Tuning a nanobody against a DUF2007 protein

The target, a DUF2007 domain-containing protein from Bacillota, or possibly one domain of it: MRKLQTQDIFNTFRIIKKANLKEEIKPIIKMAGSGELNIEDVGIEGILGVIEIMTESKAEQAIYEVLSGPFEMDPAKIRHMDLIELAANLETLSKENDLKRFFTLLAGLLSKK

The starting nanobody, numbered sequentially along its chain: QVQLQESGGGLVQPGGSLRLSCAASGRIDDYNLASWFRQAPGKEREFVAVAFKAKGLTFYADSVQGRFTVSRDDAKNTVYLQMNSLKPEDTAVYYCAIDNFSGSGGSSRYWGQGTQVTVSS

A model of the two together, with the target as the first chain:
């Protein structure tokens, strides 16, 4: 696992656009950037749950592709990761990075055409 | 096992308001997400609104943002959807759901039976 880099912001933006999830994801990203939506309040499971609900289960592949960068593993391996392991890896990513800043920058990209 | 029953649907004119309720047979405070979906005839069921247990956080579909308000009253084991400025496009059967997305054994979801909302022009 590696820390988030500038390329991860642009890769995430590109993946969201390719999946046609911009409108579904944008409110979630904006609230994550503002800090109103955060792991301490709702847990990793709450974040994954709201994404699942709002995208009507259409975000799964995009999530694996986004995580493949910082996790340094193929999306297919992430797909087969058990839920406890996935949650632990996401917790580590959250603790090692400034996610609020990452999502603020991503929200800026998603607000443009 | 939790059973959900929606109520408050009916016929309303465009621009009118309705308040839907979703009564649970058990405690809903173990469920971190409460949501509303709707299905119009001949269409796939679509997301409407979701409320977190935590912090009163809510999210809405673009088509209802600013007109609908989702809430939950965990003490009364009830989920609400306040629908204002109703349009003919809001005509559908409305379903509530509660979810416990958990890392310790998977997730569980329970659905209500549905309530019809008809907005006639």
């Amino acid at each position: 696992m590696r820390k988030l880099q500038t390329q991860d912001i642009f890769n995430t933006f590109r993946i969201i656009k390719k999946a046609n999830l911009k409108e579904e994801i944008k409110p979630i990203i904006k609230m994550a950037g503002s800090g109103e939506l955060n792991i301490e309040d709702v847990g990793i499971e709450g974040i994954l749950g709201v994404i699942e609900i709002m995208t009507e289960s259409k975000a799964e592949q995009a999530i694996y592709e986004v995580l493949s960068g910082p996790f340094e593993m193929d999306p297919a391996k992430i797909r087969h990761m058990d839920l406890i392991e996935l949650a632990a890896n996401l917790e580590t990513l959250s603790k090692e990075n400034d996610l609020k800043r990452f999502f603020t920058l991503l929200a800026g990209l998603l607000s443009k055409k | 096992q939790v059973q959900l029953q929606e109520s408050g649907g009916g016929l309303v004119q465009p621009g009118g308001s309705l308040r839907l309720s979703c009564a649970a047979s058990g405690r809903i405070d173990d469920y971190n997400l409460a949501s509303w979906f709707r299905q119009a005839p001949g269409k796939e069921r679509e997301f409407v609104a979701v409320a977190f247990k935590a912090k009163g956080l809510t999210f809405y579909a673009d088509s209802v943002q600013g007109r609908f308000t989702v809430s939950r009253d965990d003490a009364k084991n009830t989920v609400y959807l306040q629908m204002n400025s109703l349009k003919p496009e809001d005509t559908a059967v409305y379903y509530c759901a509660i979810d416990n997305f958990s890392g310790s054994g998977g997730s569980s979801r329970y659905w209500g039976q549905g309530t019809q909302v008809t907005v006639s022009s």

The site is mostly helical. Hydrophobic target residues such as Ile28, Met31, Leu37, Val42, Val50 and Ile53 lie among acidic ones such as Asp41, Glu45 and Glu52. The binder meets them with its three CDR loops and some framework. Every structure and every effect on binding described here comes from computation, not experiment.

We begin with F52V/F59R. In the binder's CDR2, Phe52 rests on target Leu37, Val42, Gly46 and Val50, and Phe59 on a patch including Ile28 and Met31. Is this mutant predicted to bind more or less avidly than the start?

Result: Far less avidly. No reliable pose emerges. Shrinking one ring and replacing the other with a charge probably suits this greasy surface badly.

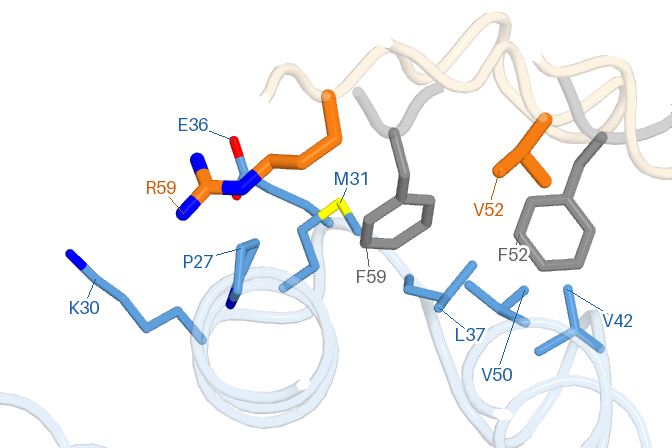
F59R and F52V near target Met31, Leu37, Val42 and Val50, with old side chains gray, new ones orange and target residues blue. In every panel, a dashed line is a polar contact in that particular model; a bond that most other predictions lack is treated as absent in the text.

F52W/R109H enlarges the same Phe52 and replaces CDR3's Arg109, which grazes target Ile53. Will the modelled binder engage more strongly?

Result: No, much less strongly. Its placement is uncertain. Tryptophan may be too bulky here, though the histidine could also matter.

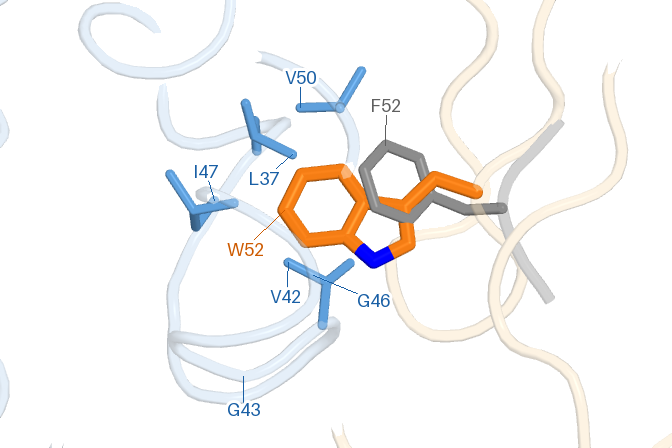
F52W, overlaid on the earlier pose, with target Leu37, Val42, Gly46 and Val50.

F59M/S104F changes the ring on target Met31 and a CDR3 serine with no lasting contact. How does it look for predicted binding?

Result: Promising; binding improves, making this the best design so far. Met59 keeps much of the old patch, while Phe104 reaches target Glu52, Glu60, Ile63 and Tyr64. That added surface is the likelier source of the gain.

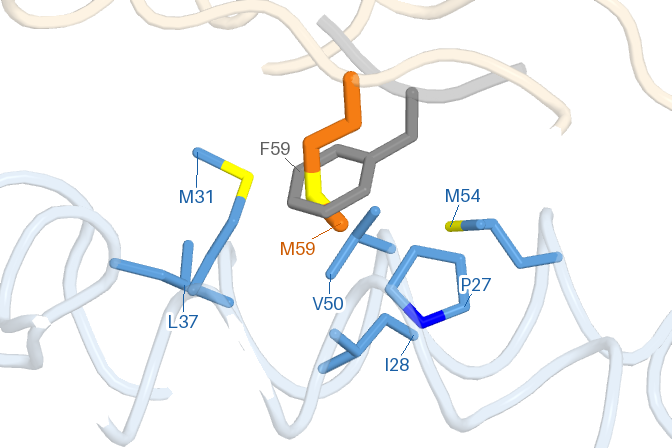
F59M beside target Pro27, Ile28, Met31 and Met54.

N32Q/L57W lengthens CDR1's Asn32, which brushes target Glu45, and enlarges CDR2's Leu57, which lies on target Met31 and Leu37. Does it show enhanced predicted affinity?

Result: No, greatly diminished. The model finds no convincing arrangement, leaving no contacts to explain the loss.

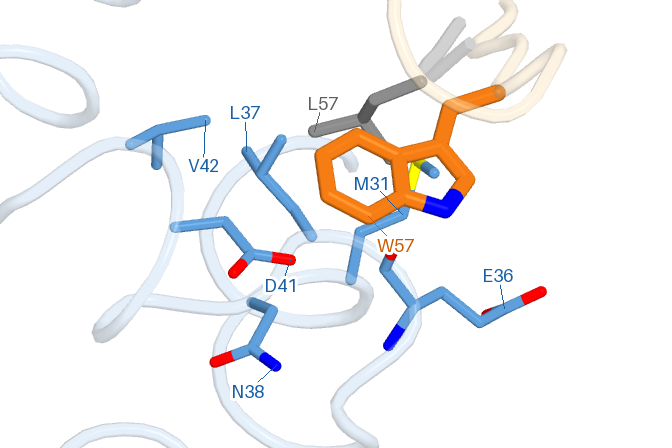
L57W near target Met31, Leu37, Asp41 and Val42.

F52L/L57A/M59F/F104S trims two binder residues touching target Leu37 and undoes both accepted swaps. Statement: this would impair modelled recognition. True?

Result: True, severely. Leu52 loses target Leu37, Ala57 hardly reaches the surface, and Ser104 gives up the ring's contacts. Lost packing in both loops is the probable cause.

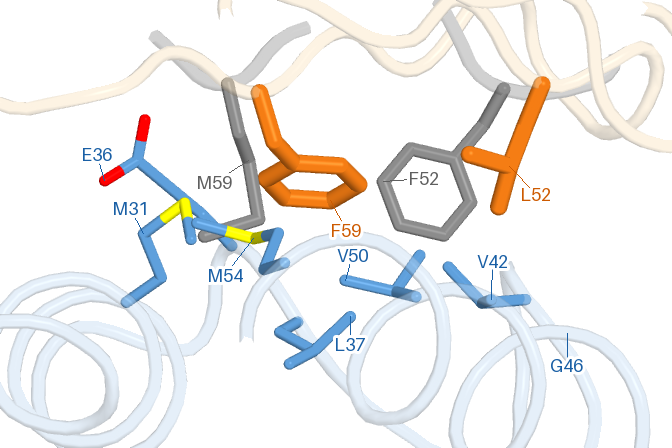
M59F and F52L with target Met31, Leu37, Val42 and Val50.

Consider L33Y/F52I/A54F/D99I. Binder Leu33 sits on target Gly49 and Ile53, Phe52 and Ala54 both touch target Val42, and CDR3's Asp99 skims target Ile53. Is predicted binding more or less avid?

Result: Less avid. Tyr33 hydrogen-bonds to the target's Gly46 backbone and Ile99 packs against Ile53, but Ile52 retains only target Val50 and Phe54 makes little contact. The gains apparently cannot replace the ring at 52.

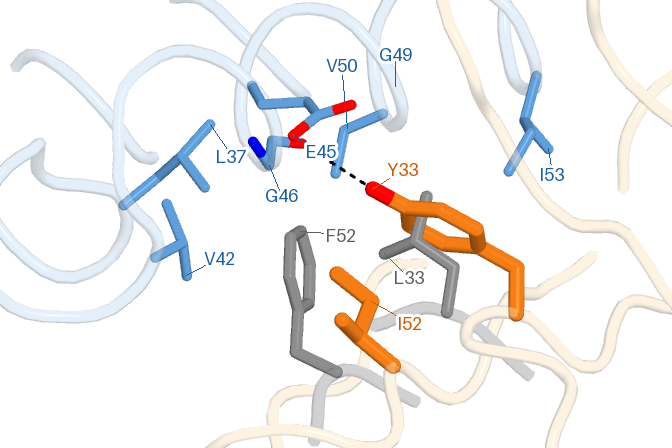
L33Y and F52I with target Val42, Gly46, Val50 and Ile53.

M59F/D99S/F104S/R109F reverses both accepted swaps and replaces two charged binder residues at the edge of target Ile53. Will predicted engagement be stronger?

Result: No, far weaker. Phe109 settles on target Ile53, but Ser104 only brushes Glu60 and Tyr64, and Phe59 covers less than the methionine did. Losing Phe104 plausibly contributes.

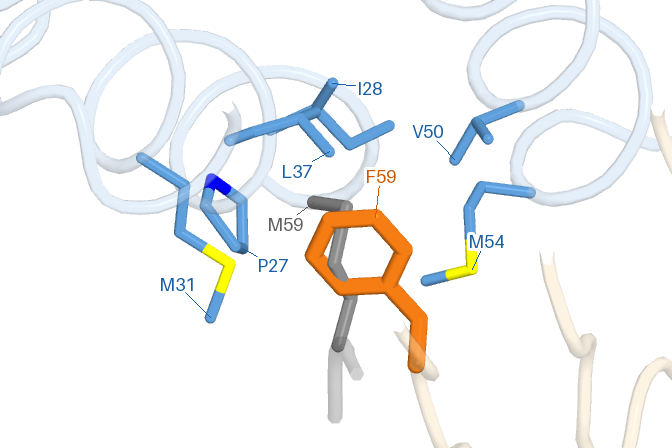
M59F near target Ile28, Met31, Val50 and Met54.

M59F/D99Q restores the ring over target Met31 and neutralizes the aspartate beside target Ile53. How does predicted binding look?

Result: Promising; it improves, and this becomes the best design so far. Phe59 adds target Val50 to the methionine's contacts. Gln99 hydrogen-bonds to target Glu52, with which binder Arg109 now forms a salt bridge. An amide probably suits that acidic neighbor better than another acid does.

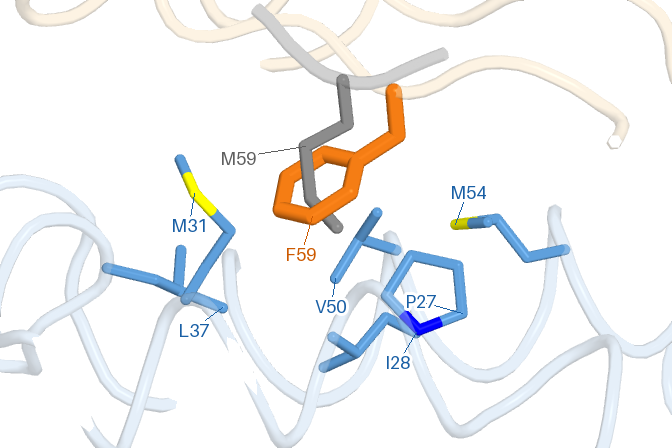
M59F against target Pro27, Ile28, Met31, Val50 and Met54.

A54R/Q99V replaces a CDR2 alanine lightly touching target Asp41 and Val42, along with the glutamine bonded to target Glu52. Is computed affinity enhanced?

Result: No, sharply diminished, with no dependable pose. Valine cannot make the glutamine's hydrogen bond, and arginine may fit poorly despite the nearby acid.

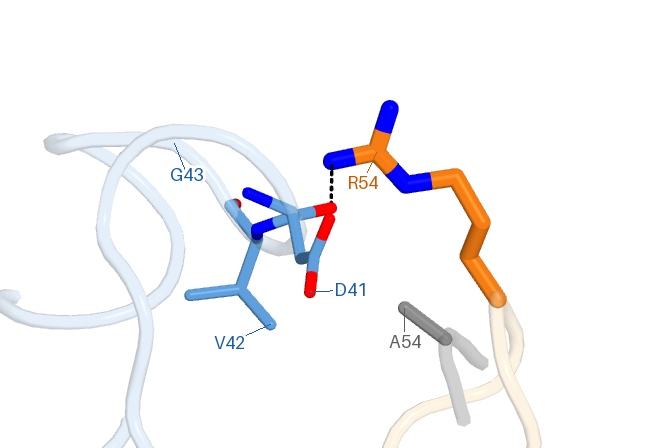
A54R beside target Asp41, Val42 and Gly43.

F104Y/G105R alters the ring on target Ile63 and Tyr64, and a glycine grazing target Glu52 and Ser57. Statement: predicted recognition would suffer. True?

Result: True, badly. Tyr104 and Arg105 hydrogen-bond to the target backbone at Glu52 and Met81, respectively. Yet packing on target Tyr64, Leu37 and Leu83 disappears, which may outweigh the new bonds.

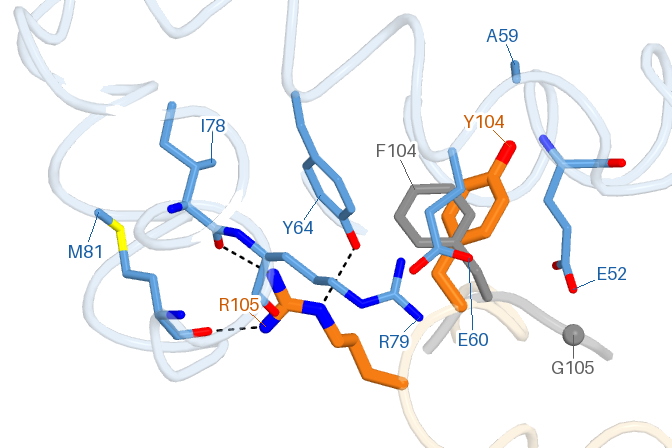
F104Y and G105R with target Glu52, Glu60, Tyr64 and Met81.

F104E/R109P changes that same ring and the arginine paired with target Glu52. Would you expect more or less avid binding in the model?

Result: Much less avid. The binder cannot be placed with confidence. An acid near target Glu52 and Glu60 is probably repelled, and proline cannot form the salt bridge.

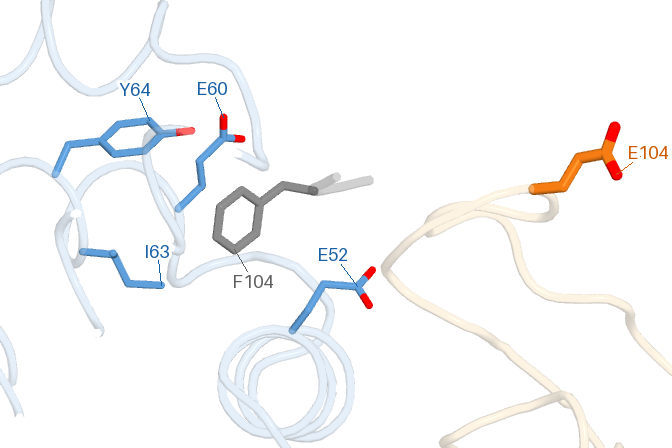
F104E, superimposed on the earlier pose, with target Glu52, Glu60, Ile63 and Tyr64.

Now take L57Y/F101N/S102L/G103S. Binder Leu57 touches target Leu37. In CDR3, Phe101 covers target Glu45, Leu48, Gly49, Glu52 and Leu83, while Ser102 and Gly103 contribute little contact. Will the modelled binder engage more strongly?

Result: Yes, more strongly, so this is now the best design so far. Tyr57 packs on target Leu37, Asp41 and Val42, and hydrogen-bonds to Asp41 and the Asn38 backbone. Asn101 bonds to the target's Gly46 backbone, Leu102 takes over packing on Leu48 and Glu52, and Ser103 bonds to Glu52. Polar bonds backed by packing may explain the gain, though no swap can be credited alone.

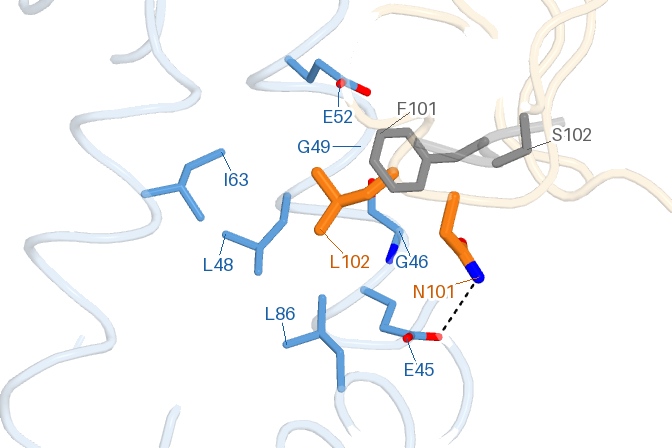
F101N and S102L with target Glu45, Gly46, Leu48 and Glu52.

In L33M/F59Y/L102I/R109Q, binder Leu33 starts on target Gly49, Val50 and Ile53, Phe59 on the Met31 patch, Leu102 on Leu48 and Glu52, and Arg109 just brushing Glu52 and Ile53. How does predicted binding look?

Result: Poor; it deteriorates. Met33 keeps the leucine's partners, but Tyr59 loses target Pro27 and Leu37, and Ile102 loses Glu52. Even conservative swaps seem to loosen the fit.

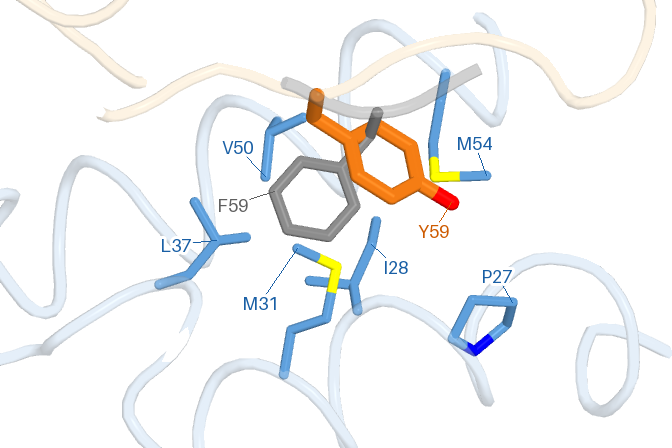
F59Y among target Pro27, Ile28, Met31 and Leu37.

S35L/Y57R/F59L/G105R replaces a CDR1 serine on target Ile53, the tyrosine bonded to Asp41, the ring on Met31 and the glycine near Glu60. Does it show enhanced predicted affinity?

Result: No, greatly diminished. Arg57 forms a salt bridge with target Asp41 but lets go of Leu37 and Asn38, while Leu59 keeps only Ile28 and Met31. Charge pairing seemingly cannot offset so much lost packing.

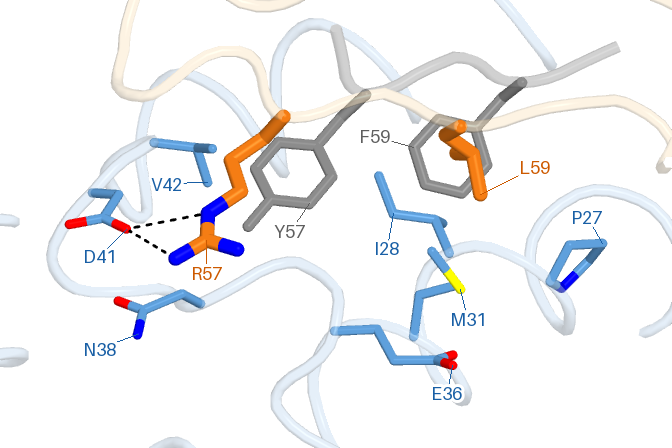
F59L and Y57R with target Ile28, Met31, Asn38 and Asp41.

S35N/Y57D again changes the binder's serine on target Ile53 and its tyrosine at target Asp41. Statement: modelled recognition would be impaired. True?

Result: True, it is impaired. Asn35 scarcely meets target Ile53, and Asp57 loses the tyrosine's hydrogen bonds while sitting near Asp41, where like charges probably repel.

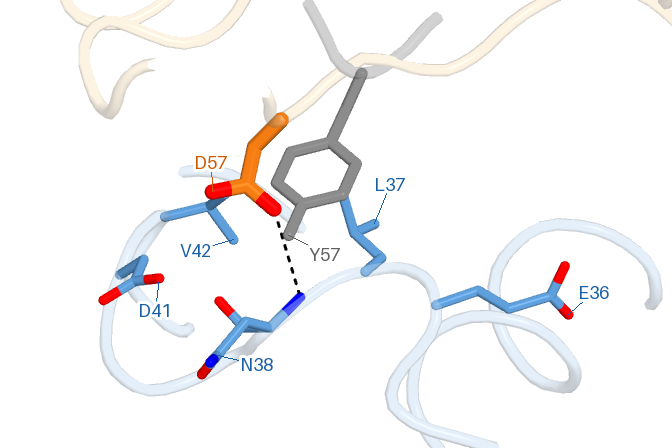
Y57D near target Leu37, Asn38, Asp41 and Val42.

Y57A/Q99I replaces binder residues that hydrogen-bond to target Asp41 and Glu52, respectively. Is predicted binding more or less avid?

Result: Far less avid. No trustworthy complex appears. Neither new side chain can hydrogen-bond, so two polar anchors are presumably lost together.

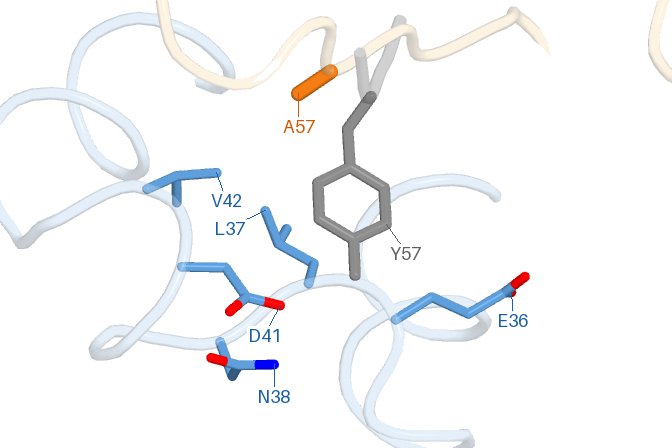
Y57A beside target Leu37, Asn38, Asp41 and Val42.

L33F/A54K/Y57F/N101S alters the leucine on target Gly49, Val50 and Ile53, the alanine and tyrosine on Asp41, and the asparagine bonded to Gly46. Will computed engagement be stronger?

Result: No, weaker. Phe33 trades target Val50 for Gly46, Lys54 makes only glancing contact, and Ser101 bonds to Glu45 instead. Phe57 packs on hydrophobic target residues but lacks the tyrosine's hydrogen bonds, suggesting that the hydroxyl matters.

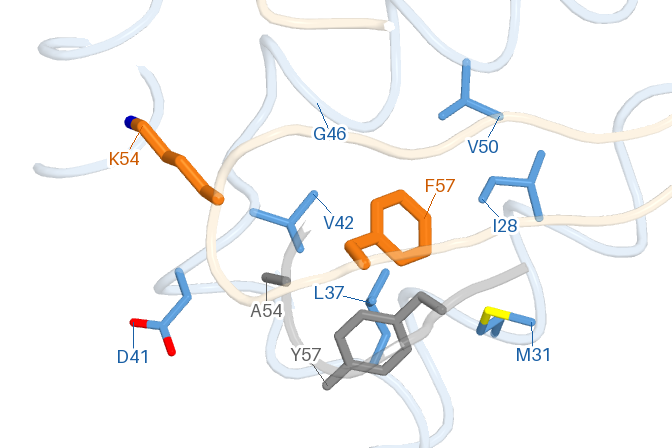
Y57F and A54K with target Ile28, Leu37, Asp41 and Val42.

L33M/L102N changes two binder leucines, one on target Gly49, Val50 and Ile53, the other on Leu48 and Glu52. How does predicted binding look?

Result: Very poor; it deteriorates sharply. Met33 again preserves its contacts, whereas Asn102 finds no stable partner. This points to a need for hydrophobic bulk at 102.

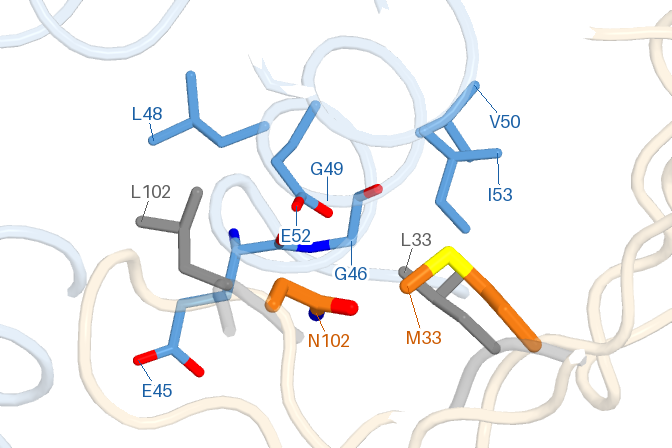
L33M and L102N with target Leu48, Gly49, Glu52 and Ile53.

F52D/G105T replaces the ring nestled among target Ile28, Leu37, Val42, Gly46 and Val50, and the glycine skimming target Glu52 and Glu60. Is predicted affinity enhanced?

Result: No, greatly diminished. Asp52 holds no lasting contact, Thr105 only grazes the target, and the binder shifts position. This hydrophobic hollow probably rejects a charge.

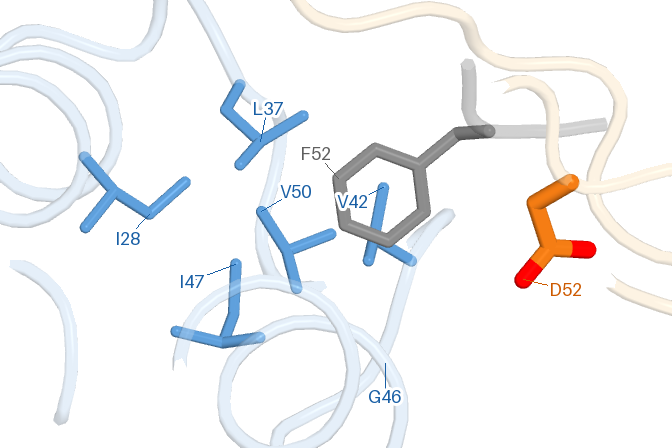
F52D among target Ile28, Leu37, Val42 and Val50.

The best design overall carries L57Y/D99Q/F101N/S102L/G103S/S104F. It has a confidently modelled interface and is predicted to bind far better than the start.

Its sequence: QVQLQESGGGLVQPGGSLRLSCAASGRIDDYNLASWFRQAPGKEREFVAVAFKAKGYTFYADSVQGRFTVSRDDAKNTVYLQMNSLKPEDTAVYYCAIQNNLSFGGSSRYWGQGTQVTVSS

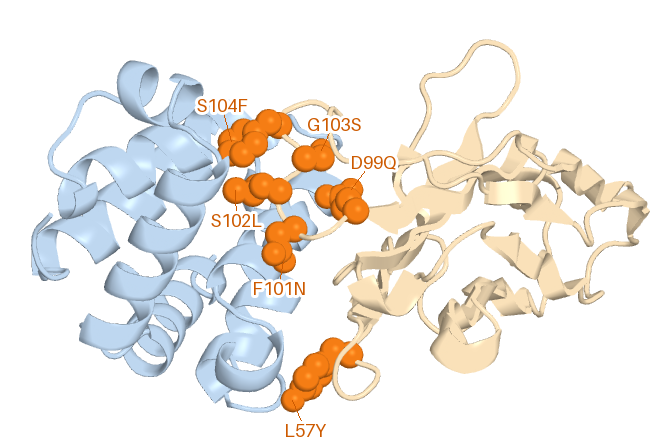
The whole final complex, with the target pale blue, the binder pale orange and side chains that differ from the start as orange spheres.

What does this target want? The predictions favor a hydrophobic center, with binder Phe52 against target Leu37, Val42 and Val50, and Phe59 over the Met31 patch, where methionine also serves. Binder Leu33, Phe37 and Phe47 cover target Ile53. In CDR3 they favor Leu102 on target Leu48, and Phe104, which ends up on target Tyr64, Leu83 and Leu86.

Around that center, the predictions mostly favor neutral hydrogen bonders: binder Tyr57 at target Asp41 and Asn38, Gln99 and Ser103 at Glu52, and Asn101 at the Gly46 backbone. Binder Lys55 keeps its salt bridge to target Asp41.

They disfavor replacing binder Phe52, Phe104 or Gly105, enlarging Ala54, putting acids beside the target's acids, and trading packing for an arginine. Since every mutant combines swaps, these preferences are inferences and remain untested by experiment.